The binder covers a surface made mostly of beta strands, rich in glycine and alanine and bordered by loops that carry charged side chains. This surface belongs to the target, a transferrin-binding protein B C-lobe/N-lobe beta barrel domain-containing protein, shown here as what may be a single domain.

Target sequence: MSPKRTMRPQVEMMDSRVLLSGLHPLQRKFVDLTGPLMRHDAWSAPKSTGRSAYVYNFQGSGGLAAMGAVQTSGSVTDTVRAGAHSYRGNLTLANTQGSVKITIRADSYKITGGTGAFKGATGLGGVAFGTRSNGELAGLALNADM

The starting design is a 78-residue minibinder that meets the target through an N-terminal loop and three helices.

Starting sequence: MDFSIFEEMDDEERNEWFAEIIKMLIRRFERAKSKKRKEIIKRHFKFWEKQIKKFLGDKVDEELERLIKKMKRLMAKN

Folding the sequences together gives this model.
């Protein structure tokens, strides 16, 4: 029979989250949030005086490497200056095992907390923003860097 | 895993979204200072490239193709 155990995995743990054995001394663990998030239905706040800003109530869903299917909630603000978009936001990503909170600034995200299975979650990475043909934010894609 | 958002798009929207993803990967790869972070980004590029093939197949447009080639060139130098 094959070396079933042998190899693998032994994997001690796997994951995605564990290479860095030192990081899992029980308190911190990297959570890979790579994947897309789709916003359900759009709503925009009025523009600020002197600036173009749209605040999106980001309620949606998606699929992320370490969390599987998630529901999302929170907000994203799109501020436009001289034709350039600048995004900021706070989202909670939740599944049946717990939740992860992130902040978004420009093209990056950072994990700021977690609950349940994701208590102690850490991680950061990039964000790409997707828009509908009318320019409204349709969703975003996260890509973990660490 | 729920990637149904890409199933609901037309090809133009898929090309635009994937292009933004690859642009983001290129920026983060160029900014990354450590080999470890570069390797993580390479692994995730391969994940996104698989999604691109799944949802677009032969319908990758010229801009997305250009970005994919650029990312591959950057990765080959690393």
């Amino acid at each position: 029979m094959s070396p079933k155990r042998t190899m693998r995995p032994q994997v001690e743990m796997m994951d995605s989250r564990v290479l860095l054995s030192g990081l899992h001394p029980l308190q911190r663990k990297f959570v890979d949030l790579t994947g897309p998030l789709m916003r359900h239905d759009a709503w925009s706040a009025p523009k600020s005086t002197g600036r173009s800003a749209y605040v999106y109530n980001f309620q949606g869903s998606g699929g992320l490497a370490a969390m599987g299917a998630v529901q999302t909630s929170g907000s994203v603000t799109d501020t436009v200056r001289a034709g350039a978009h600048s995004y900021r936001g706070n989202l909670t990503l939740a599944n049946t095992q717990g939740s992860v909170k992130i902040t978004i600034r420009a093209d990056s995200y950072k994990i700021t907390g977690g609950t349940g299975a994701f208590k102690g979650a850490t991680g950061l990475g990039g964000v790409a923003f997707g828009t509908r043909s009318n320019g409204e934010l349709a969703g975003l894609a996260l890509n973990a860097d660490m | 895993m729920d990637f149904s958002i890409f199933e609901e798009m037309d090809d133009e929207e898929r090309n635009e979204w994937f292009a933004e993803i690859i642009k983001m990967l290129i920026r983060r790869f160029e900014r990354a200072k450590s080999k470890k972070r570069k390797e993580i980004i390479k692994r995730h590029f391969k994940f996104w490239e698989k999604q691109i093939k799944k949802f677009l197949g032969d319908k990758v447009d010229e801009e997305l193709e250009r970005l994919i080639k650029k990312m591959k060139r950057l990765m080959a130098k690393n």

Every complex here is a model, and every binding outcome is a prediction drawn from it, not a measurement. Each mutant is made from the running best, initially the starting design, and compared with it. All swaps are in the binder.

Problem. What does F3V+R27I do, in the N-terminal loop and helix 2?

Solution. Predicted affinity falls sharply. F3 originally rests on target P36, and R27 forms a salt bridge with target D107. Valine is shorter and isoleucine uncharged, so both contacts are plausibly at risk, but the mutant cannot be placed reliably and neither swap can be singled out.

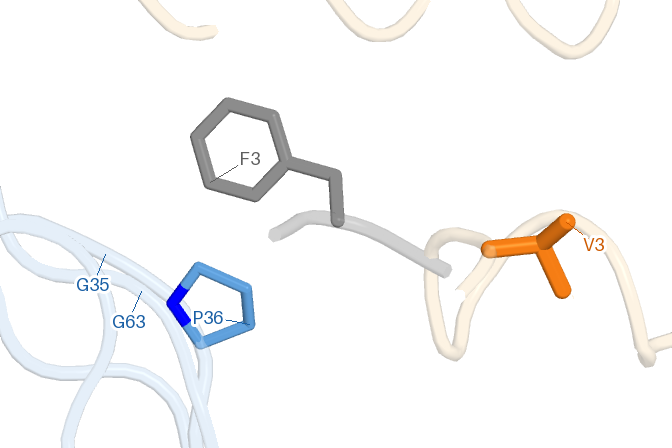
F3V, overlaid on the earlier design's pose near target G35, P36 and G63, with the old side chain gray, the new one orange and target residues blue. Here and below, any dashes link polar atoms that lie close in one sampled model; the description keeps to bonds found in a majority of the models.

Problem. How does D2N+M24V fare, in the same loop and helix?

Solution. Computed binding goes down a long way. N2 settles against target G62, which D2 only grazes. V24 keeps methionine's contacts with target G126, V127 and A128 but misses N143, and binder W48 leaves target T34. Valine may be too small here, though the swaps are not separated.

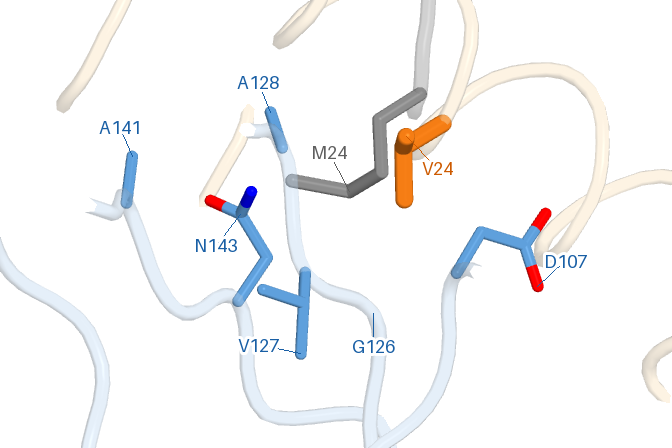
M24V beside target G126, V127, A128 and N143.

Problem. What follows from E8D+R31Q, in helices 1 and 2?

Solution. Predicted affinity holds about level, and the starting design stays. E8 merely brushes target M38, and D8 has no lasting contact. Q31 gives up arginine's salt bridge to target D107, which appears dispensable, perhaps because binder R27 also pairs with that aspartate.

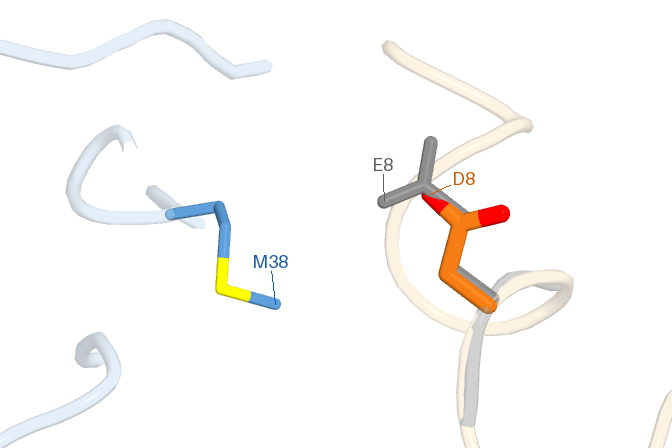
E8D near target M38.

Problem. What is the effect of H44N, in helix 3?

Solution. The swap is expected to hurt. Histidine hydrogen-bonds to target D32, T34 and the A144 backbone while lying against T34, N143 and A144. Asparagine retains only the backbone bond and the N143 contact, so it seems too short to bridge both sides of the site.

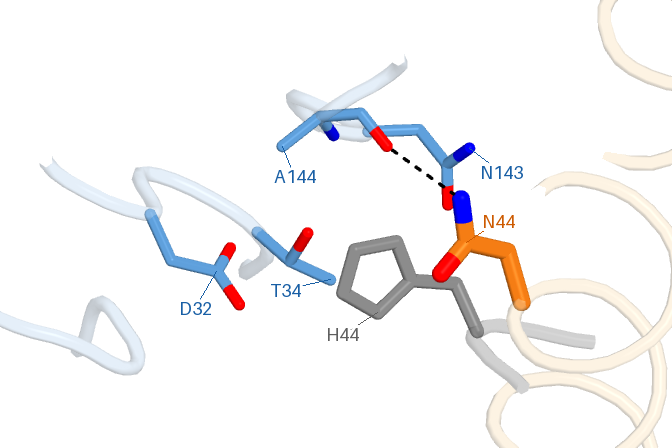
H44N among target D32, T34, N143 and A144.

Problem. What happens with I40N, also in helix 3?

Solution. Computed binding goes down. Isoleucine packs against target D145, whereas asparagine hydrogen-bonds to its backbone. An exposed hydrogen bond competes with water and probably does not repay the lost packing.

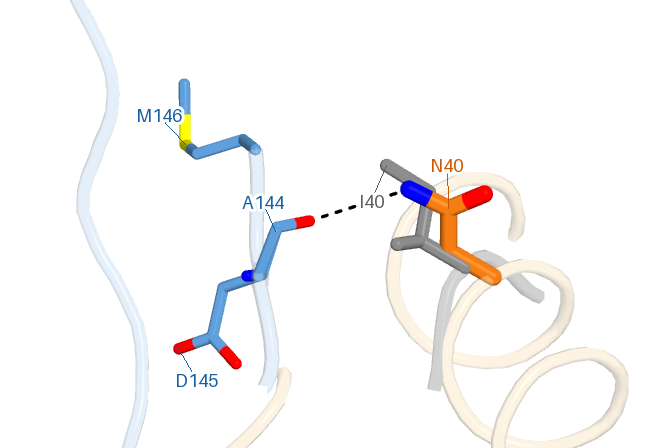
I40N beside target A144, D145 and M146.

Problem. How does H44I compare, in the same helix?

Solution. Predicted affinity falls steeply. Isoleucine touches target N143 and D145 but can make none of histidine's side-chain hydrogen bonds, and binder M24 slips off target V127. Since asparagine keeps some bonding and costs less, this position appears to need polarity as well as reach.

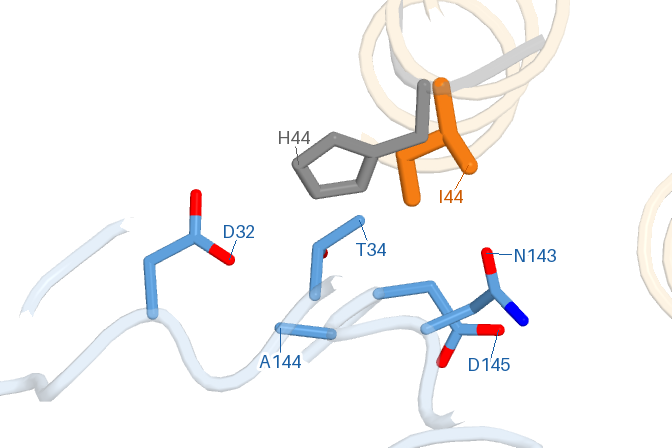
H44I among target D32, T34, N143, A144 and D145.

Problem. What does M1F+R28E do, at the N-terminus and in helix 2?

Solution. The pair is expected to hurt badly. F1 keeps most of methionine's contacts but loses target A65. R28 originally bonds to target S108 and the G125 backbone and forms a salt bridge with D145; E28 bonds instead to N143 and the G126 backbone. Binder H44 also loses its bonds to target D32 and A144. A negative charge near target D107 and D145 is a likely cause, though F1 may contribute.

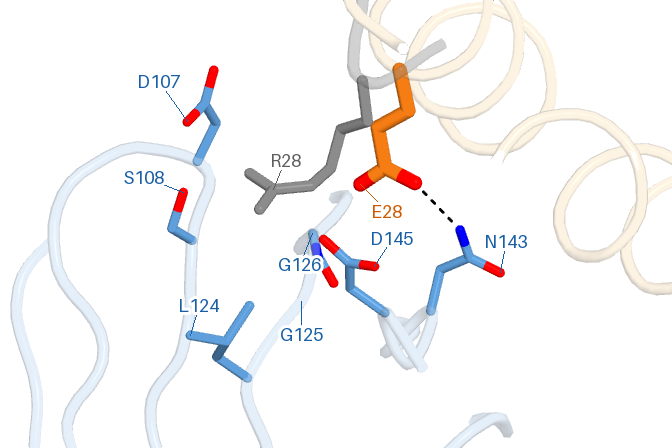
R28E near target D107, S108, G126, N143 and D145.

Problem. What comes of F6W+E8Y, both in helix 1?

Solution. Computed binding scarcely moves, and neither swap is kept. W6 lies on target P36 just as F6 does, so either aromatic ring seems to suit the proline. Y8 finds no stable partner.

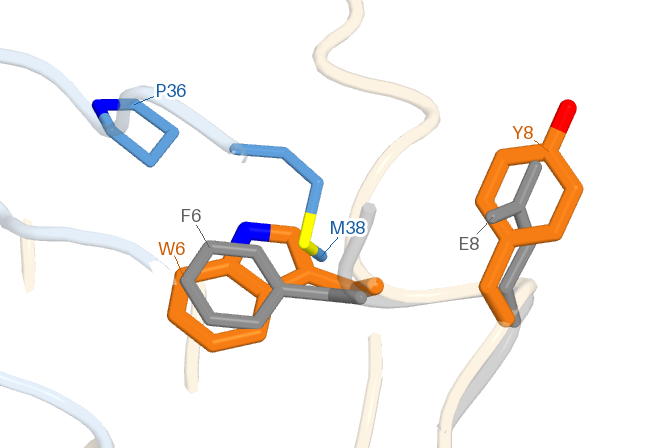
F6W+E8Y near target P36 and M38.

Problem. How does I5Y+R28K fare, in helices 1 and 2?

Solution. Predicted affinity falls by a wide margin. Y5 keeps isoleucine's contact with target M38 but trades P36 for S61 and G62. K28 preserves the salt bridge to target D145 without arginine's hydrogen bonds, and the bridge from binder R27 to target D107 disappears. Charge alone may be insufficient at position 28, or tyrosine too bulky at position 5.

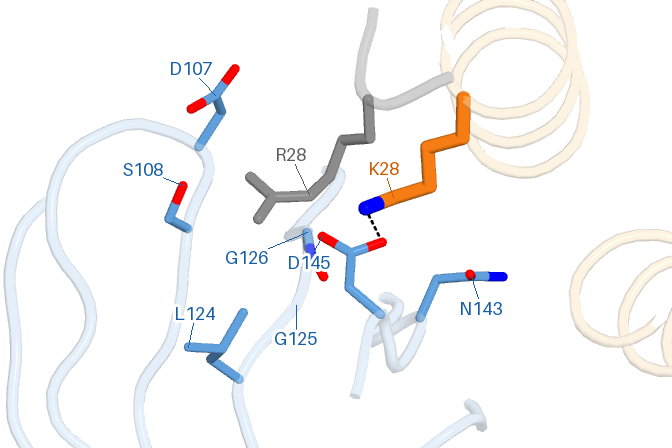
R28K near target D107, S108, G125 and D145.

Problem. What follows from I21Q+R28L, both in helix 2?

Solution. Computed binding goes far down, and no dependable bound arrangement emerges. Glutamine puts a polar group where I21 rests on target A141, while leucine removes arginine's charge and hydrogen bonding. Either mismatch could be responsible.

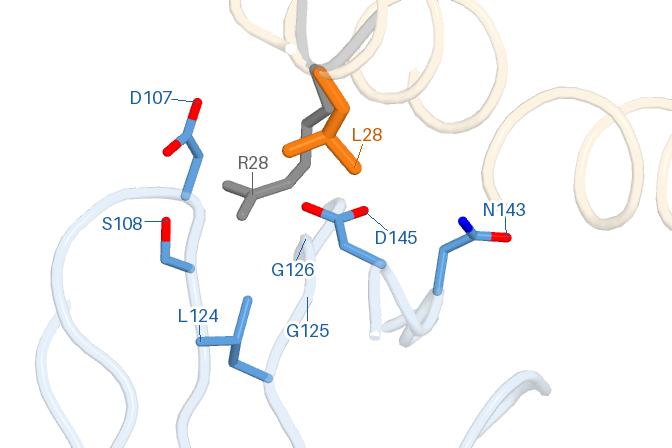
R28L, overlaid on the earlier design's pose near target D107, S108, G125 and D145.

Problem. What is the effect of I41W, in helix 3?

Solution. Predicted affinity rises, and this mutant becomes the running best. Tryptophan sits against target D145 as isoleucine does, but the contacts elsewhere shift. Binder E13 engages target R132 and S133, binder R28 exchanges its D145 salt bridge for bonding to target D107, and binder L25 leaves target N143. The larger ring may reseat the binder, since its own contact does not explain the gain.

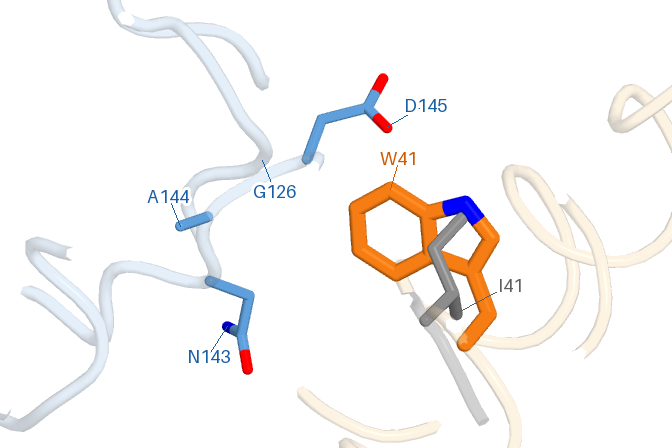
I41W beside target G126, N143, A144 and D145.

Problem. What happens with E13A+E20Y, both in helix 2?

Solution. These swaps are expected to hurt considerably. Alanine abandons E13's salt bridge with target R132 and its hydrogen bonds to S133. Y20 gains packing on target F129, G130 and T131 and a bond to the T131 backbone, where E20 has only glancing contact with the strand. The lost polar anchor may outweigh these additions, or the ring itself may fit poorly.

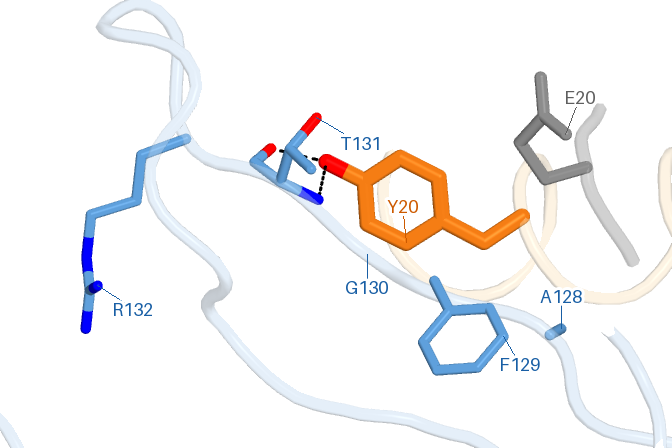
E20Y beside target F129, G130, T131 and R132.

Problem. How does D2E+M9I compare, in the loops flanking helix 1?

Solution. Computed binding is essentially unchanged, so the running best stands. E2 loses aspartate's contact with target G62, and I9, like M9, only skims the target. Binder E13 sheds part of its contact with target R132 and S133 at no evident cost. Both swapped positions look peripheral.

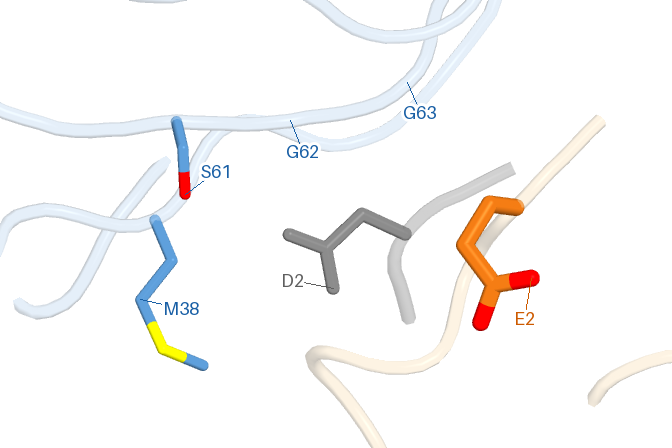
D2E near target M38, S61, G62 and G63.

Problem. What does R28Q do, in helix 2?

Solution. Predicted affinity falls. In the running best, arginine pairs with target D107, hydrogen-bonds to its backbone and to S108, and lies on G126. Shorter, neutral glutamine hardly reaches them. This lone swap shows a preference for arginine, consistent with the paired glutamate, lysine and leucine swaps.

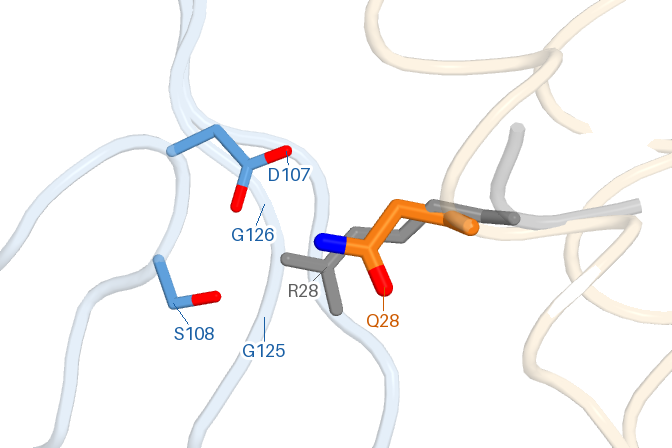
R28Q near target D107, S108, G125 and G126.

Problem. What comes of M24I, in the same helix?

Solution. The swap is expected to make little difference and is not carried forward. Isoleucine keeps target G126 and V127, adds D107 and A128, and loses N143, which binder L25 picks up. Branching is evidently tolerated, so the earlier loss with D2N+M24V may reflect valine's smaller size, its partner swap or the absence of W41.

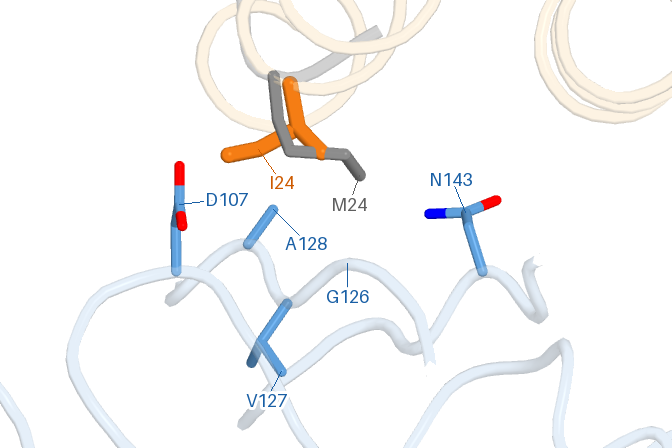
M24I beside target D107, G126, V127, A128 and N143.

Problem. How does I5V+W17F fare, in helices 1 and 2?

Solution. Computed binding goes up, giving a new running best. V5 retains the contact with target M38, which binder S4 and E8 now join. F17 keeps tryptophan's contacts with target F129, G130, G139 and L140 and adds A128 and A141. Smaller side chains may let the helices lie closer to the glycine-rich sheet, but the credit belongs to the pair.

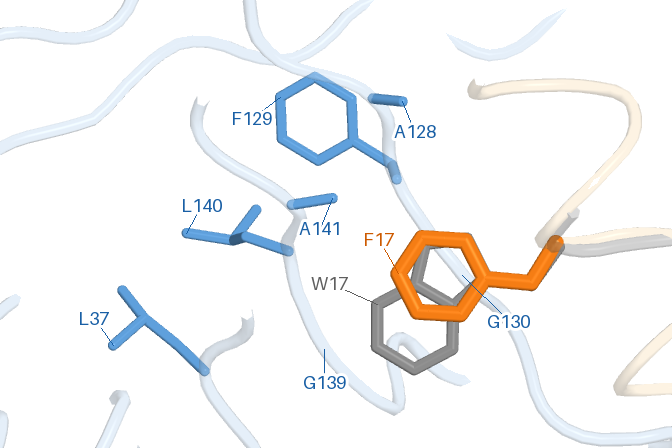
W17F over target A128, F129, G130, G139, L140 and A141.

Problem. What follows from S4T+R43M, in helices 1 and 3?

Solution. Predicted affinity stays about where it is, and the running best is retained. T4 touches target M38 as serine does. M43 loses arginine's hydrogen bond to the backbone of target M146, suggesting that this terminal contact adds little.

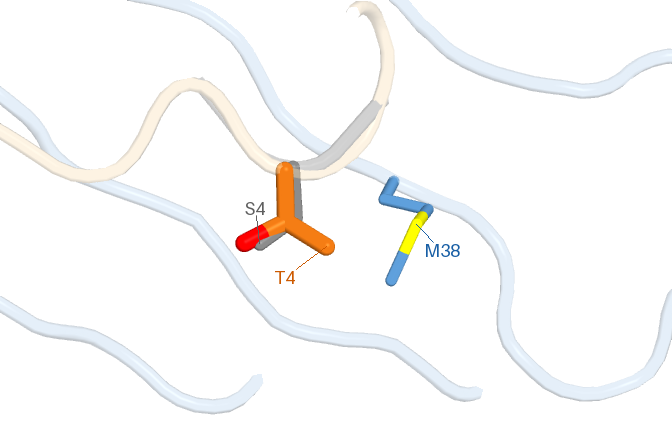
S4T beside target M38.

The best design overall carries I5V+W17F+I41W. Its interface is confidently modelled, and its predicted affinity is far above that of the starting design.

Final sequence: MDFSVFEEMDDEERNEFFAEIIKMLIRRFERAKSKKRKEIWKRHFKFWEKQIKKFLGDKVDEELERLIKKMKRLMAKN

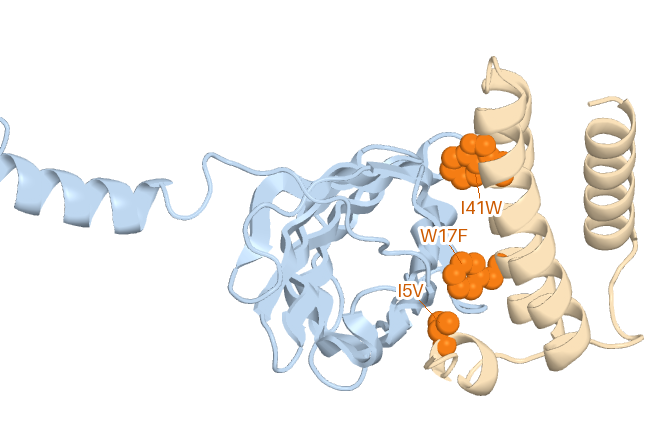
The final complex, with the target pale blue, the binder pale orange and the side chains that differ from the start as orange spheres.

The predictions favor nonpolar side chains over this target's strands and well-matched polar ones at the margins. Binder F17, I21 and position 24, as methionine or isoleucine, cover the sheet around target G126 to G130 and G139 to A141. F3 and W48 rest on target P36, and a small V5, favored together with F17, meets target M38. Near target D145, the models prefer tryptophan at binder position 41 and isoleucine over asparagine at 40.

The clearest polar preferences are binder R28, facing target D107 and S108, and binder H44, spanning target T34 and A144. Paired swaps also suggest keeping binder R27 opposite target D107 and binder E13 opposite target R132, whereas positions 8, 31 and 43 appear more forgiving. The predictions argue against removing the arginine at 28, putting a shorter or nonpolar side chain at 44, and exchanging established packing for an exposed hydrogen bond.